# A nanobody against RNA 2',3'-cyclic phosphodiesterase

The surface our nanobody covers is a helix and a neighbouring loop on RNA 2',3'-cyclic phosphodiesterase from Eubacteriales. Every structure and every change in binding here comes from prediction, not measurement.

The target: MRLFISINFNEEICNKIYDAICEIKKISNKGNFSRKENLHVTLAFLGEINPEDVDKIKACMDRVKGENFDMHIQGLGRFKRTGFDIYWIGIEQSHAMNKLHALLNNELNDNGFPVELREFKPHLTLGRQVICHYQEAKKIIEDLGLIIQPVNKFSLMLSERKNGKLTYTELYTKNI

The starting nanobody: EVQLVESGGGLVQAGGSLRLSCVASGIISSNDLMAWYRQPPGNERDWVATILRGNTAYADSVKGRFTVSRDNAKNTLYLQMNSLEPEDTATYYCWDKTRFIWGQGTLVTVSS

This is the structural model for those sequences.
């Protein structure tokens, strides 16, 4: 099973972000843009996991004792590839978000799951393989302004293709 | 209570080397996620390197020049810094992610 752990958005915020994605699509030559229902911020990417280990991951999540916080979302970024950029919106680092990520990684590590060693750079992916006028896309995201998502839970997500369509299914949710 | 104390900072010429140490007052294990951060004057604290078990990761700005290691018998984390540049001037902090403890920092100044 291909699994990840994420923070998801409420419907109002998904709608605002997806409207900005649609505006970027209109000015893009190419791109594989995120669907509204797939918008998320990844806390941990687990990769291919044996189905027998899912309950062990849920137990790791249950032991995480973070605190509620507001997630501040703003600023277009990209990872440049030759003709295949990845576009994202930045998430402001905070003590509470860094603590949640650290606690989760410690629990996963203690239970033999892989953890990312590179610095946690929280972000929301807008699209992959994007060919676009970056400065115009940056203006669209600047005009969107600061978005604030209250965070009081995080979810274990299954990534699969159903009829050729990338689909994320929530398997478990931990309230903070 | 575990405390972290950094040492080995100082003034060095560009192209020089320094070795930073971070001594823990308690036992650390290979399963403790340890990191180095740095704060350039007037700037935010930036990630430098992470070590977990035998695995390491580095910020792009220091990759190939800096090496993080640990000696569990001495409860010590190291940062070997080679080919230092003026942009490496910062206060360097040790971080124990497992315990959520920062050290007090050690100043490194790289002159041209």
């Amino acid at each position: 099973m291909r699994l990840f752990i994420s923070i998801n958005f409420n419907e109002e915020i998904c709608n605002k972000i997806y409207d900005a994605i649609c505006e970027i699509k209109k000015i893009s030559n190419k791109g594989n843009f995120s669907r509204k229902e797939n918008l998320h911020v990844t806390l941990a990417f687990l990769g291919e996991i044996n189905p027998e280990d899912v309950d062990k991951i849920k137990a790791c999540m249950d032991r995480v004792k973070g605190e509620n916080f507001d997630m501040h979302i703003q600023g277009l970024g990209r990872f440049k590839r030759t003709g295949f950029d990845i576009y994202w919106i930045g998430i402001e680092q905070s003590h509470a978000m860094n603590k949640l990520h650290a606690l989760l990684n410690n629990e996963l590590n203690d239970n033999g799951f892989p953890v990312e060693l590179r610095e946690f750079k929280p972000h929301l992916t807008l699209g992959r393989q994007v060919i676009c006028h970056y400065q115009e896309a940056k203006k669209i995201i600047e005009d969107l302004g600061l978005i604030i998502q209250p965070v009081n839970k995080f979810s274990l997500m299954l990534s699969e293709r159903k009829n050729g369509k990338l689909t994320y299914t929530e398997l478990y949710t931990k309230n903070i | 209570e575990v405390q972290l104390v950094e040492s080995g900072g100082g003034l060095v010429q560009a192209g020089g080397s320094l070795r930073l140490s971070c001594v823990a007052s308690g036992i650390i294990s290979s399963n403790d996620l340890m990191a180095w951060y740095r704060q350039p004057p007037g700037n935010e604290r930036d990630w430098v390197a992470t070590i977990l078990r035998g695995n390491t990761a580095y910020a792009d700005s220091v990759k190939g020049r800096f090496t993080v290691s640990r000696d569990n018998a001495k409860n010590t984390l190291y940062l070997q810094m080679n080919s230092l540049e003026p942009e490496d001037t910062a206060t360097y902090y040790c971080w124990d992610k497992t315990r959520f403890i920062w050290g007090q920092g050690t100043l490194v100044t790289v002159s041209s």

We number sequentially along each chain, without an antibody scheme. The nanobody's CDR3 meets the target's helix around A102, while CDR2 and the framework cover the target's L117, R118 and E119. Each mutant is built on, and compared with, the best design so far: the working design.

## 1. N55R and K97R

In CDR2, N55 grazes target L117; in CDR3, K97 rests on target A102. With arginine at both, predicted affinity rises sharply, and this becomes the working design.

R55 packs on L117 and hydrogen-bonds to the target's V115 backbone. R97 keeps A102, adds target N105 and hydrogen-bonds to target N106. Arginine's reach and hydrogen-bond donors probably help, though we cannot divide the credit.

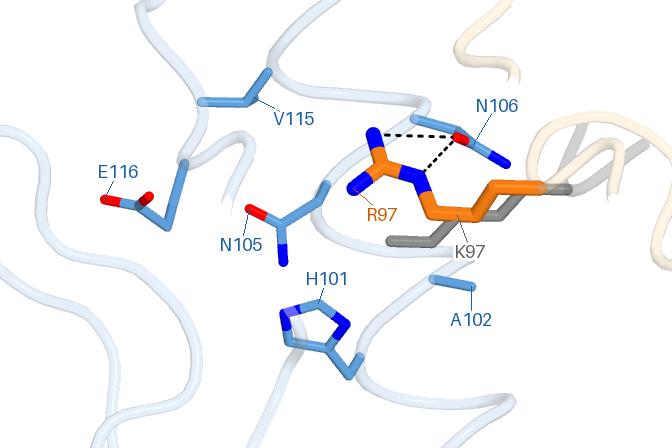
K97R near target A102, N105 and N106, with the old side chain gray, the new one orange and target residues blue. In every panel, a dashed line is a polar contact in that particular model; a bond that most other predictions lack is treated as absent in the text.

## 2. A57F and R97E

The binder's A57 sits on target L117, and R97 engages the helix. The mutant ranks far lower.

No reliable binding arrangement emerges, so we can only speculate: phenylalanine may crowd the loop, and glutamate cannot donate arginine's hydrogen bonds.

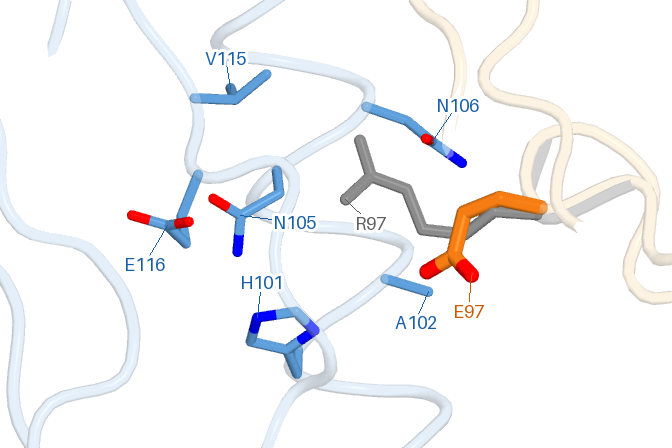
R97E laid onto the earlier design's pose, near target A102, N105 and N106.

## 3. N31Q and R97W

In CDR1, N31 hydrogen-bonds to target N109 and D110, while R97 touches target A102, N105 and N106. Predicted affinity falls steeply.

Q31 keeps only its backbone bond to N109. W97 moves to target H101, holding N106 through the backbone alone, and the binder's R53 loses N109. The larger side chains seem to disrupt this polar network.

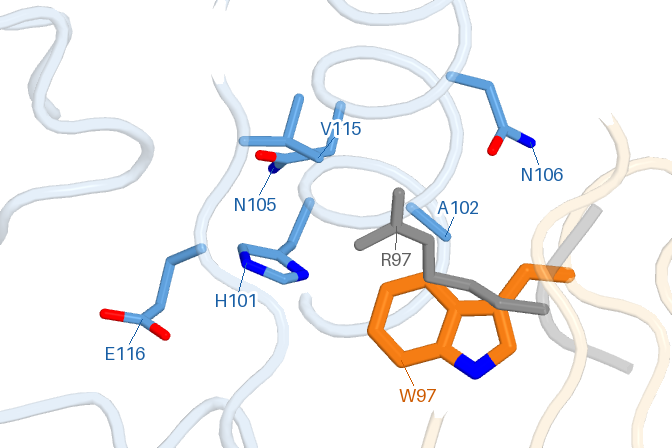
R97W among target H101, A102, N105 and N106.

## 4. R53Y and T56I

Within CDR2, R53 hydrogen-bonds to target N109 and T56 skims target L117. These substitutions are predicted to be very damaging.

Y53 only brushes N109, and I56 gains nothing. Elsewhere, N31's backbone bond to N109 and R97's bond to target N106 disappear. Losing R53 plausibly loosens the hold on the helix.

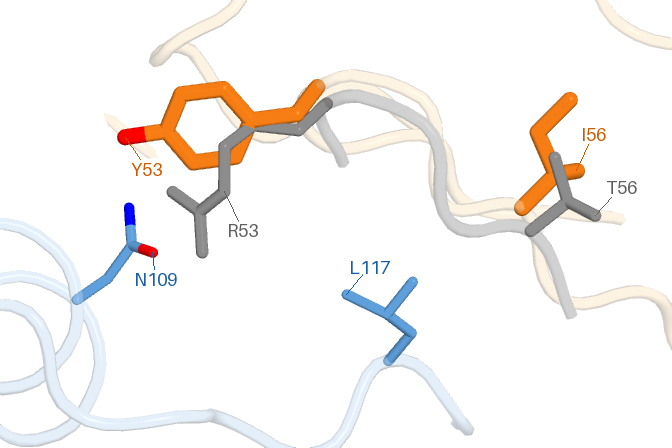
R53Y and T56I beside target N109 and L117.

## 5. L33N, T56L, T98N and F100L

The binder's L33 and T56 graze target L117, T98 grazes target N106, and F100 lies against target H95, K99 and A102. Predicted affinity decreases greatly.

N33 hydrogen-bonds to N106, L100 packs on target K99 and L103, and R53 pairs with target D110, while binder L56 and N98 remain peripheral. But R53's bond and N31's backbone bond to target N109 go, as does R97's packing on A102. The new contacts apparently fail to compensate.

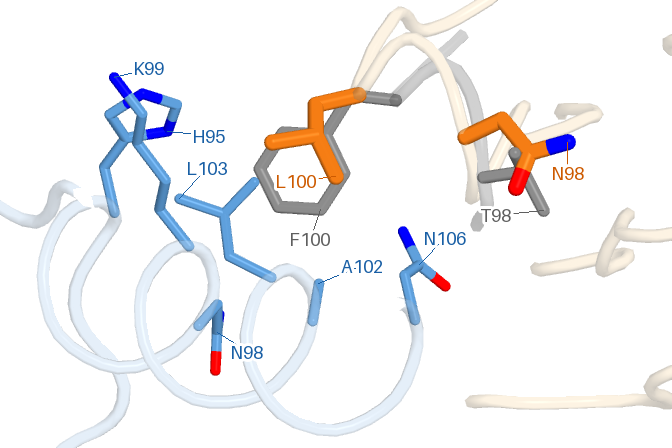
F100L and T98N near target H95, K99, A102, L103 and N106.

## 6. T98R

This is a single substitution in CDR3, where T98 hardly reaches target N106. Predicted affinity increases, and we carry R98 forward.

The arginine forms a salt bridge with target D110, and F100 gains packing on the target's N98. A long, positive side chain reaching an acidic one is the likely explanation.

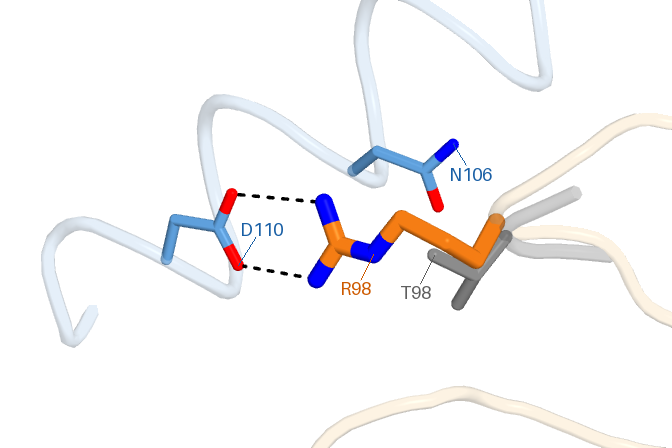
T98R with target N106 and D110.

## 7. R53Y, R55P, A57V and R97K

R53 bonds to target N109, R55 and A57 cover target L117, and R97 holds the helix. This mutant ranks much lower.

Its placement on the target is uncertain. Proline may distort CDR2, and several hydrogen-bond donors vanish together, but no single cause stands out.

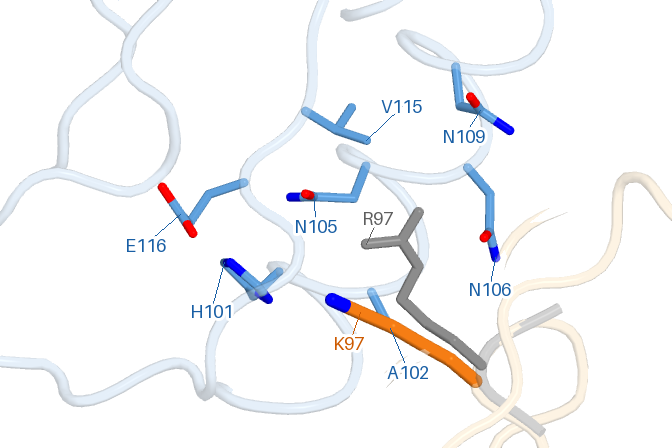
R97K near target A102, N105 and N106.

## 8. S29F and L33I

In CDR1, S29 has no lasting target contact and L33 just reaches target E116. Predicted affinity falls.

F29 also stays clear, and I33 brushes target N109 and V115. A57 and F100 gain some packing, but N31 loses hydrogen bonds to target N109 and D110, and R97 leaves target N105. A subtle reshaping of CDR1 may be responsible.

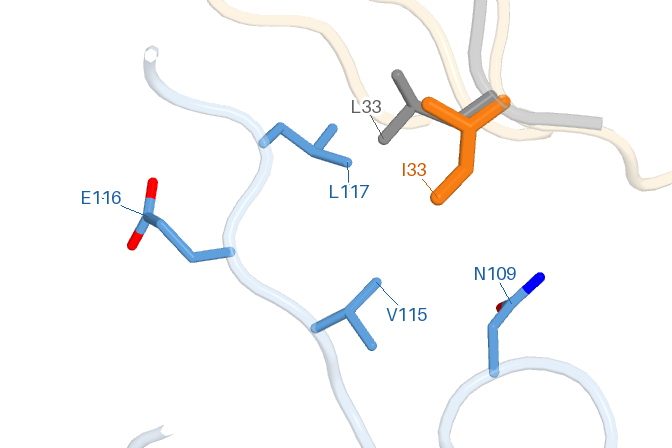
L33I near target N109, V115, E116 and L117.

## 9. L52Y, T56H, R97T and R98T

L52 packs between target N109 and L117, which T56 skims; R97 and R98 engage target N106 and D110. The combination is predicted to be severely damaging.

The model finds no convincing docking. Threonines may be too short to reach the helix, or tyrosine too bulky at 52.

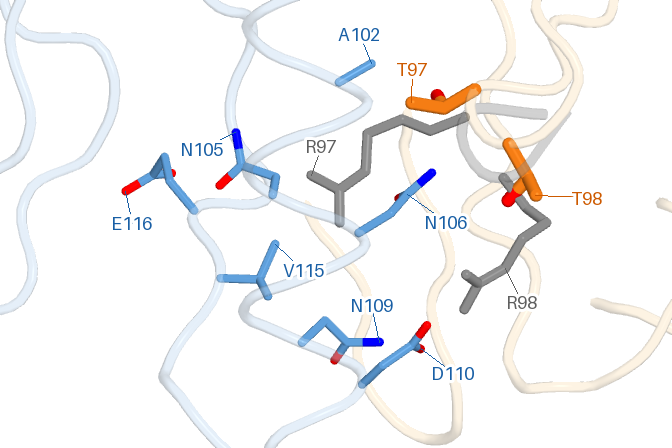
R97T and R98T near target A102, N105, N106 and D110.

## 10. L52P, A57L, R97M and F100N

L52 and A57 lie on target L117, while R97 and F100 share target A102. Predicted affinity decreases sharply.

We get no dependable complex to inspect. With loop and helix contacts altered together, packing on both could suffer.

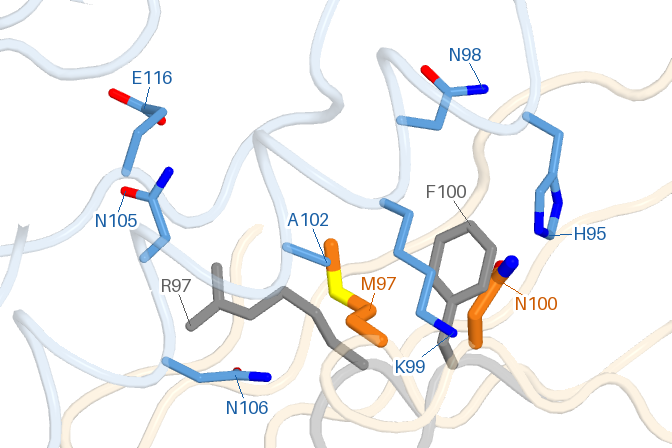
R97M and F100N laid onto the earlier design's pose, near target K99, A102 and N106.

## 11. L52F, R53L, R97T and F100E

L52 and R53 meet target N109, and R97 and F100 line the helix around target A102. The mutant ranks far below the working design.

Its binding mode is unresolved. Leucine cannot make R53's hydrogen bond, and glutamate puts charge where a ring packed; either might contribute.

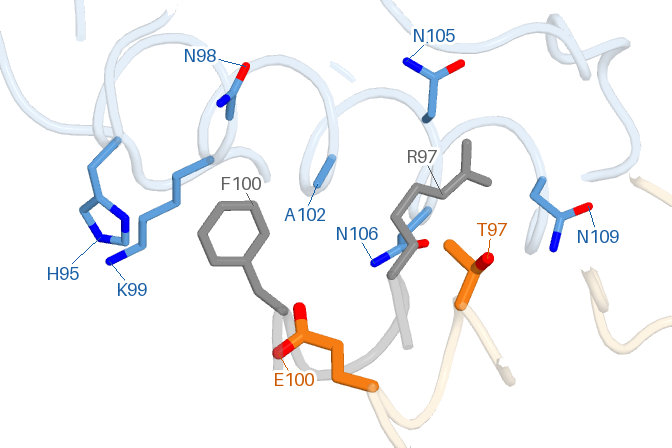
R97T and F100E near target K99, A102, N105 and N106.

## 12. R97Y and R98Y

R97 hydrogen-bonds to target N106, and R98 pairs with target D110. Predicted affinity falls a long way.

The nanobody shifts, putting Y97 on target N98 and F120, and Y98 on target A102. R53 picks up D110 and R55 bonds to target N109, but N31 loses both partners. The rings seem to find packing only by displacing the binder.

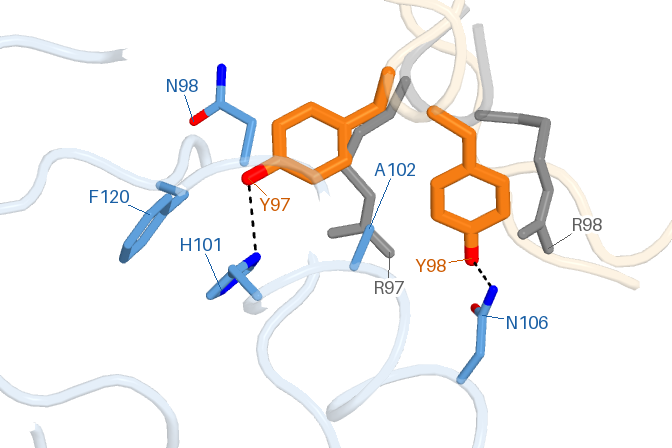
R97Y and R98Y near target N98, A102 and F120, with the old binder laid onto the new pose.

## 13. R97M and R98G

We again replace the arginines facing target N106 and D110. The change is predicted to be tolerated, ranking about level, and the working design stays.

M97 packs along target A102, N105 and N106, and the binder's W95 gains A102. G98 has no salt bridge, and N31 loses a bond to target N109. So neither positive charge appears essential; close packing by a flexible chain may compensate.

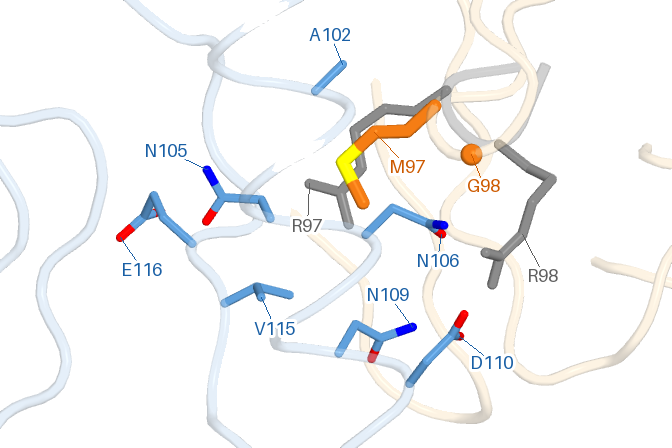
R97M and R98G near target A102, N105, N106 and D110.

## 14. S29F, L33I, R97Q and F100L

S29 is off the interface and L33 grazes target E116. R97 covers target A102, N105 and N106, and F100 spans target H95, N98, K99 and A102. Predicted affinity rises, and all four substitutions enter the working design.

Q97 packs on A102, hydrogen-bonds to its backbone and retains the backbone bond to N106. L100 settles on target K99 and L103, and A57 gains target R118. F29 stays clear, I33 touches only lightly, and N31 loses bonds to target N109 and D110. Since the CDR1 pair alone ranked lower, the gain probably involves CDR3, alone or in combination with it.

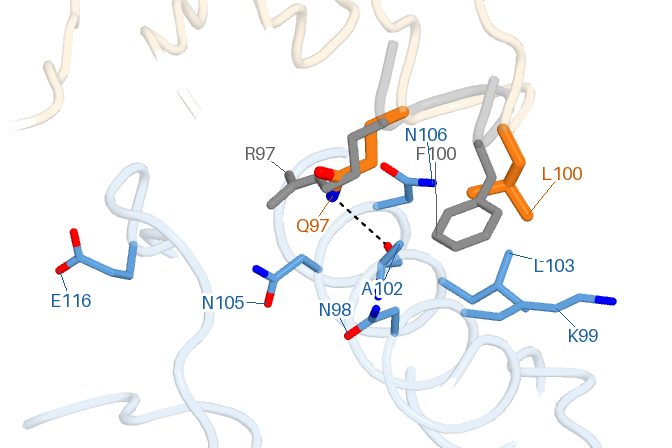
R97Q and F100L near target K99, A102, L103 and N106.

## 15. R55Y and Q97R

R55 packs on target L117 and bonds to the backbone of target V115; Q97 bonds to that of target A102. Predicted affinity decreases markedly.

Both those bonds disappear. Y55 scarcely reaches L117, although R97 still packs on A102. Arginine served at 97 earlier, which casts suspicion on the tyrosine without isolating it.

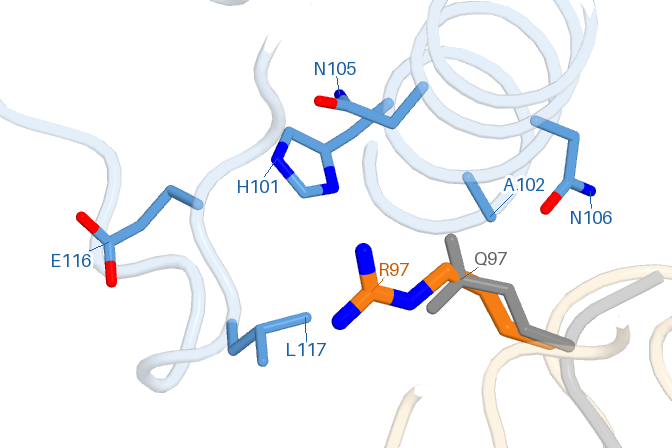
Q97R near target A102, N105 and N106.

## 16. L52W and R53K

L52 rests on target N109 and L117, and R53 hydrogen-bonds to N109. The pair is predicted to be highly damaging.

W52 keeps leucine's partners, but K53 makes no stable contact, and Q97 loses its bond to target A102. Positive charge alone may not suffice at 53, or tryptophan may push its neighbours aside.

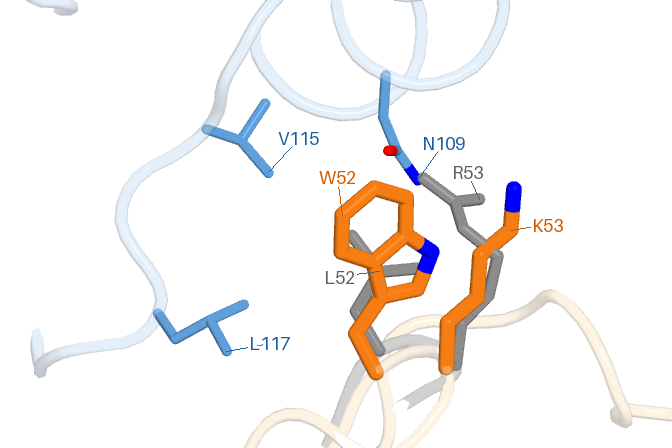
L52W and R53K beside target N109, V115 and L117.

## 17. T50D and R98I

In CDR2, T50 packs on target L117 and bonds to its backbone; R98 pairs with target D110. This mutant ranks far lower.

No trustworthy pose results. Because losing R98 was tolerated once, we might suspect aspartate's charge beside the hydrophobic L117, though isoleucine could also fit poorly.

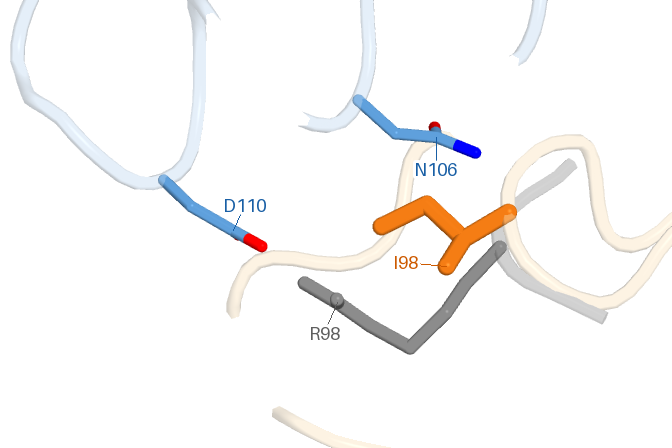
R98I laid onto the earlier design's pose, near target N106 and D110.

## What this target wants

The best design is mutant 14, carrying S29F, L33I, N55R, K97Q, T98R and F100L. It ranks far above the start, with a confidently predicted interface.

Its sequence: EVQLVESGGGLVQAGGSLRLSCVASGIIFSNDIMAWYRQPPGNERDWVATILRGRTAYADSVKGRFTVSRDNAKNTLYLQMNSLEPEDTATYYCWDQRRLIWGQGTLVTVSS

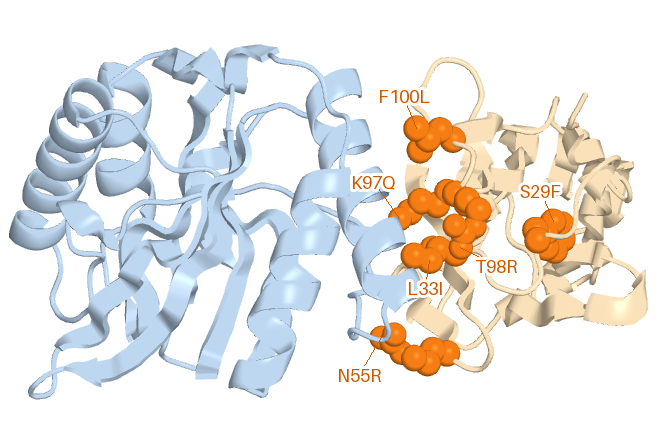
The whole final complex, target pale blue and binder pale orange, with side chains that differ from the start as orange spheres.

On the target's loop, the predictions favor surrounding L117 with modest side chains, the binder's T50, L52 and A57, plus R55 reaching the V115 backbone. Binder W47, Y58 and D60 hold target R118 through packing, a backbone hydrogen bond and a salt bridge, though none was varied.

On the helix, they favor arginine at binder 53 for target N109, and a flexible, unbranched chain at 97 that packs on target A102, preferably the glutamine that also bonds to its backbone. Arginine at 98 is predicted to be advantageous opposite target D110, though replaceable, and leucine at 100 suits target K99 and L103.

They disfavor aromatic rings at binder 52, 53, 55, 57 and 97, proline in CDR2, and acidic residues at 50, 97 and 100. Each of those came with other substitutions, so they are cautions about combinations rather than verdicts on single residues.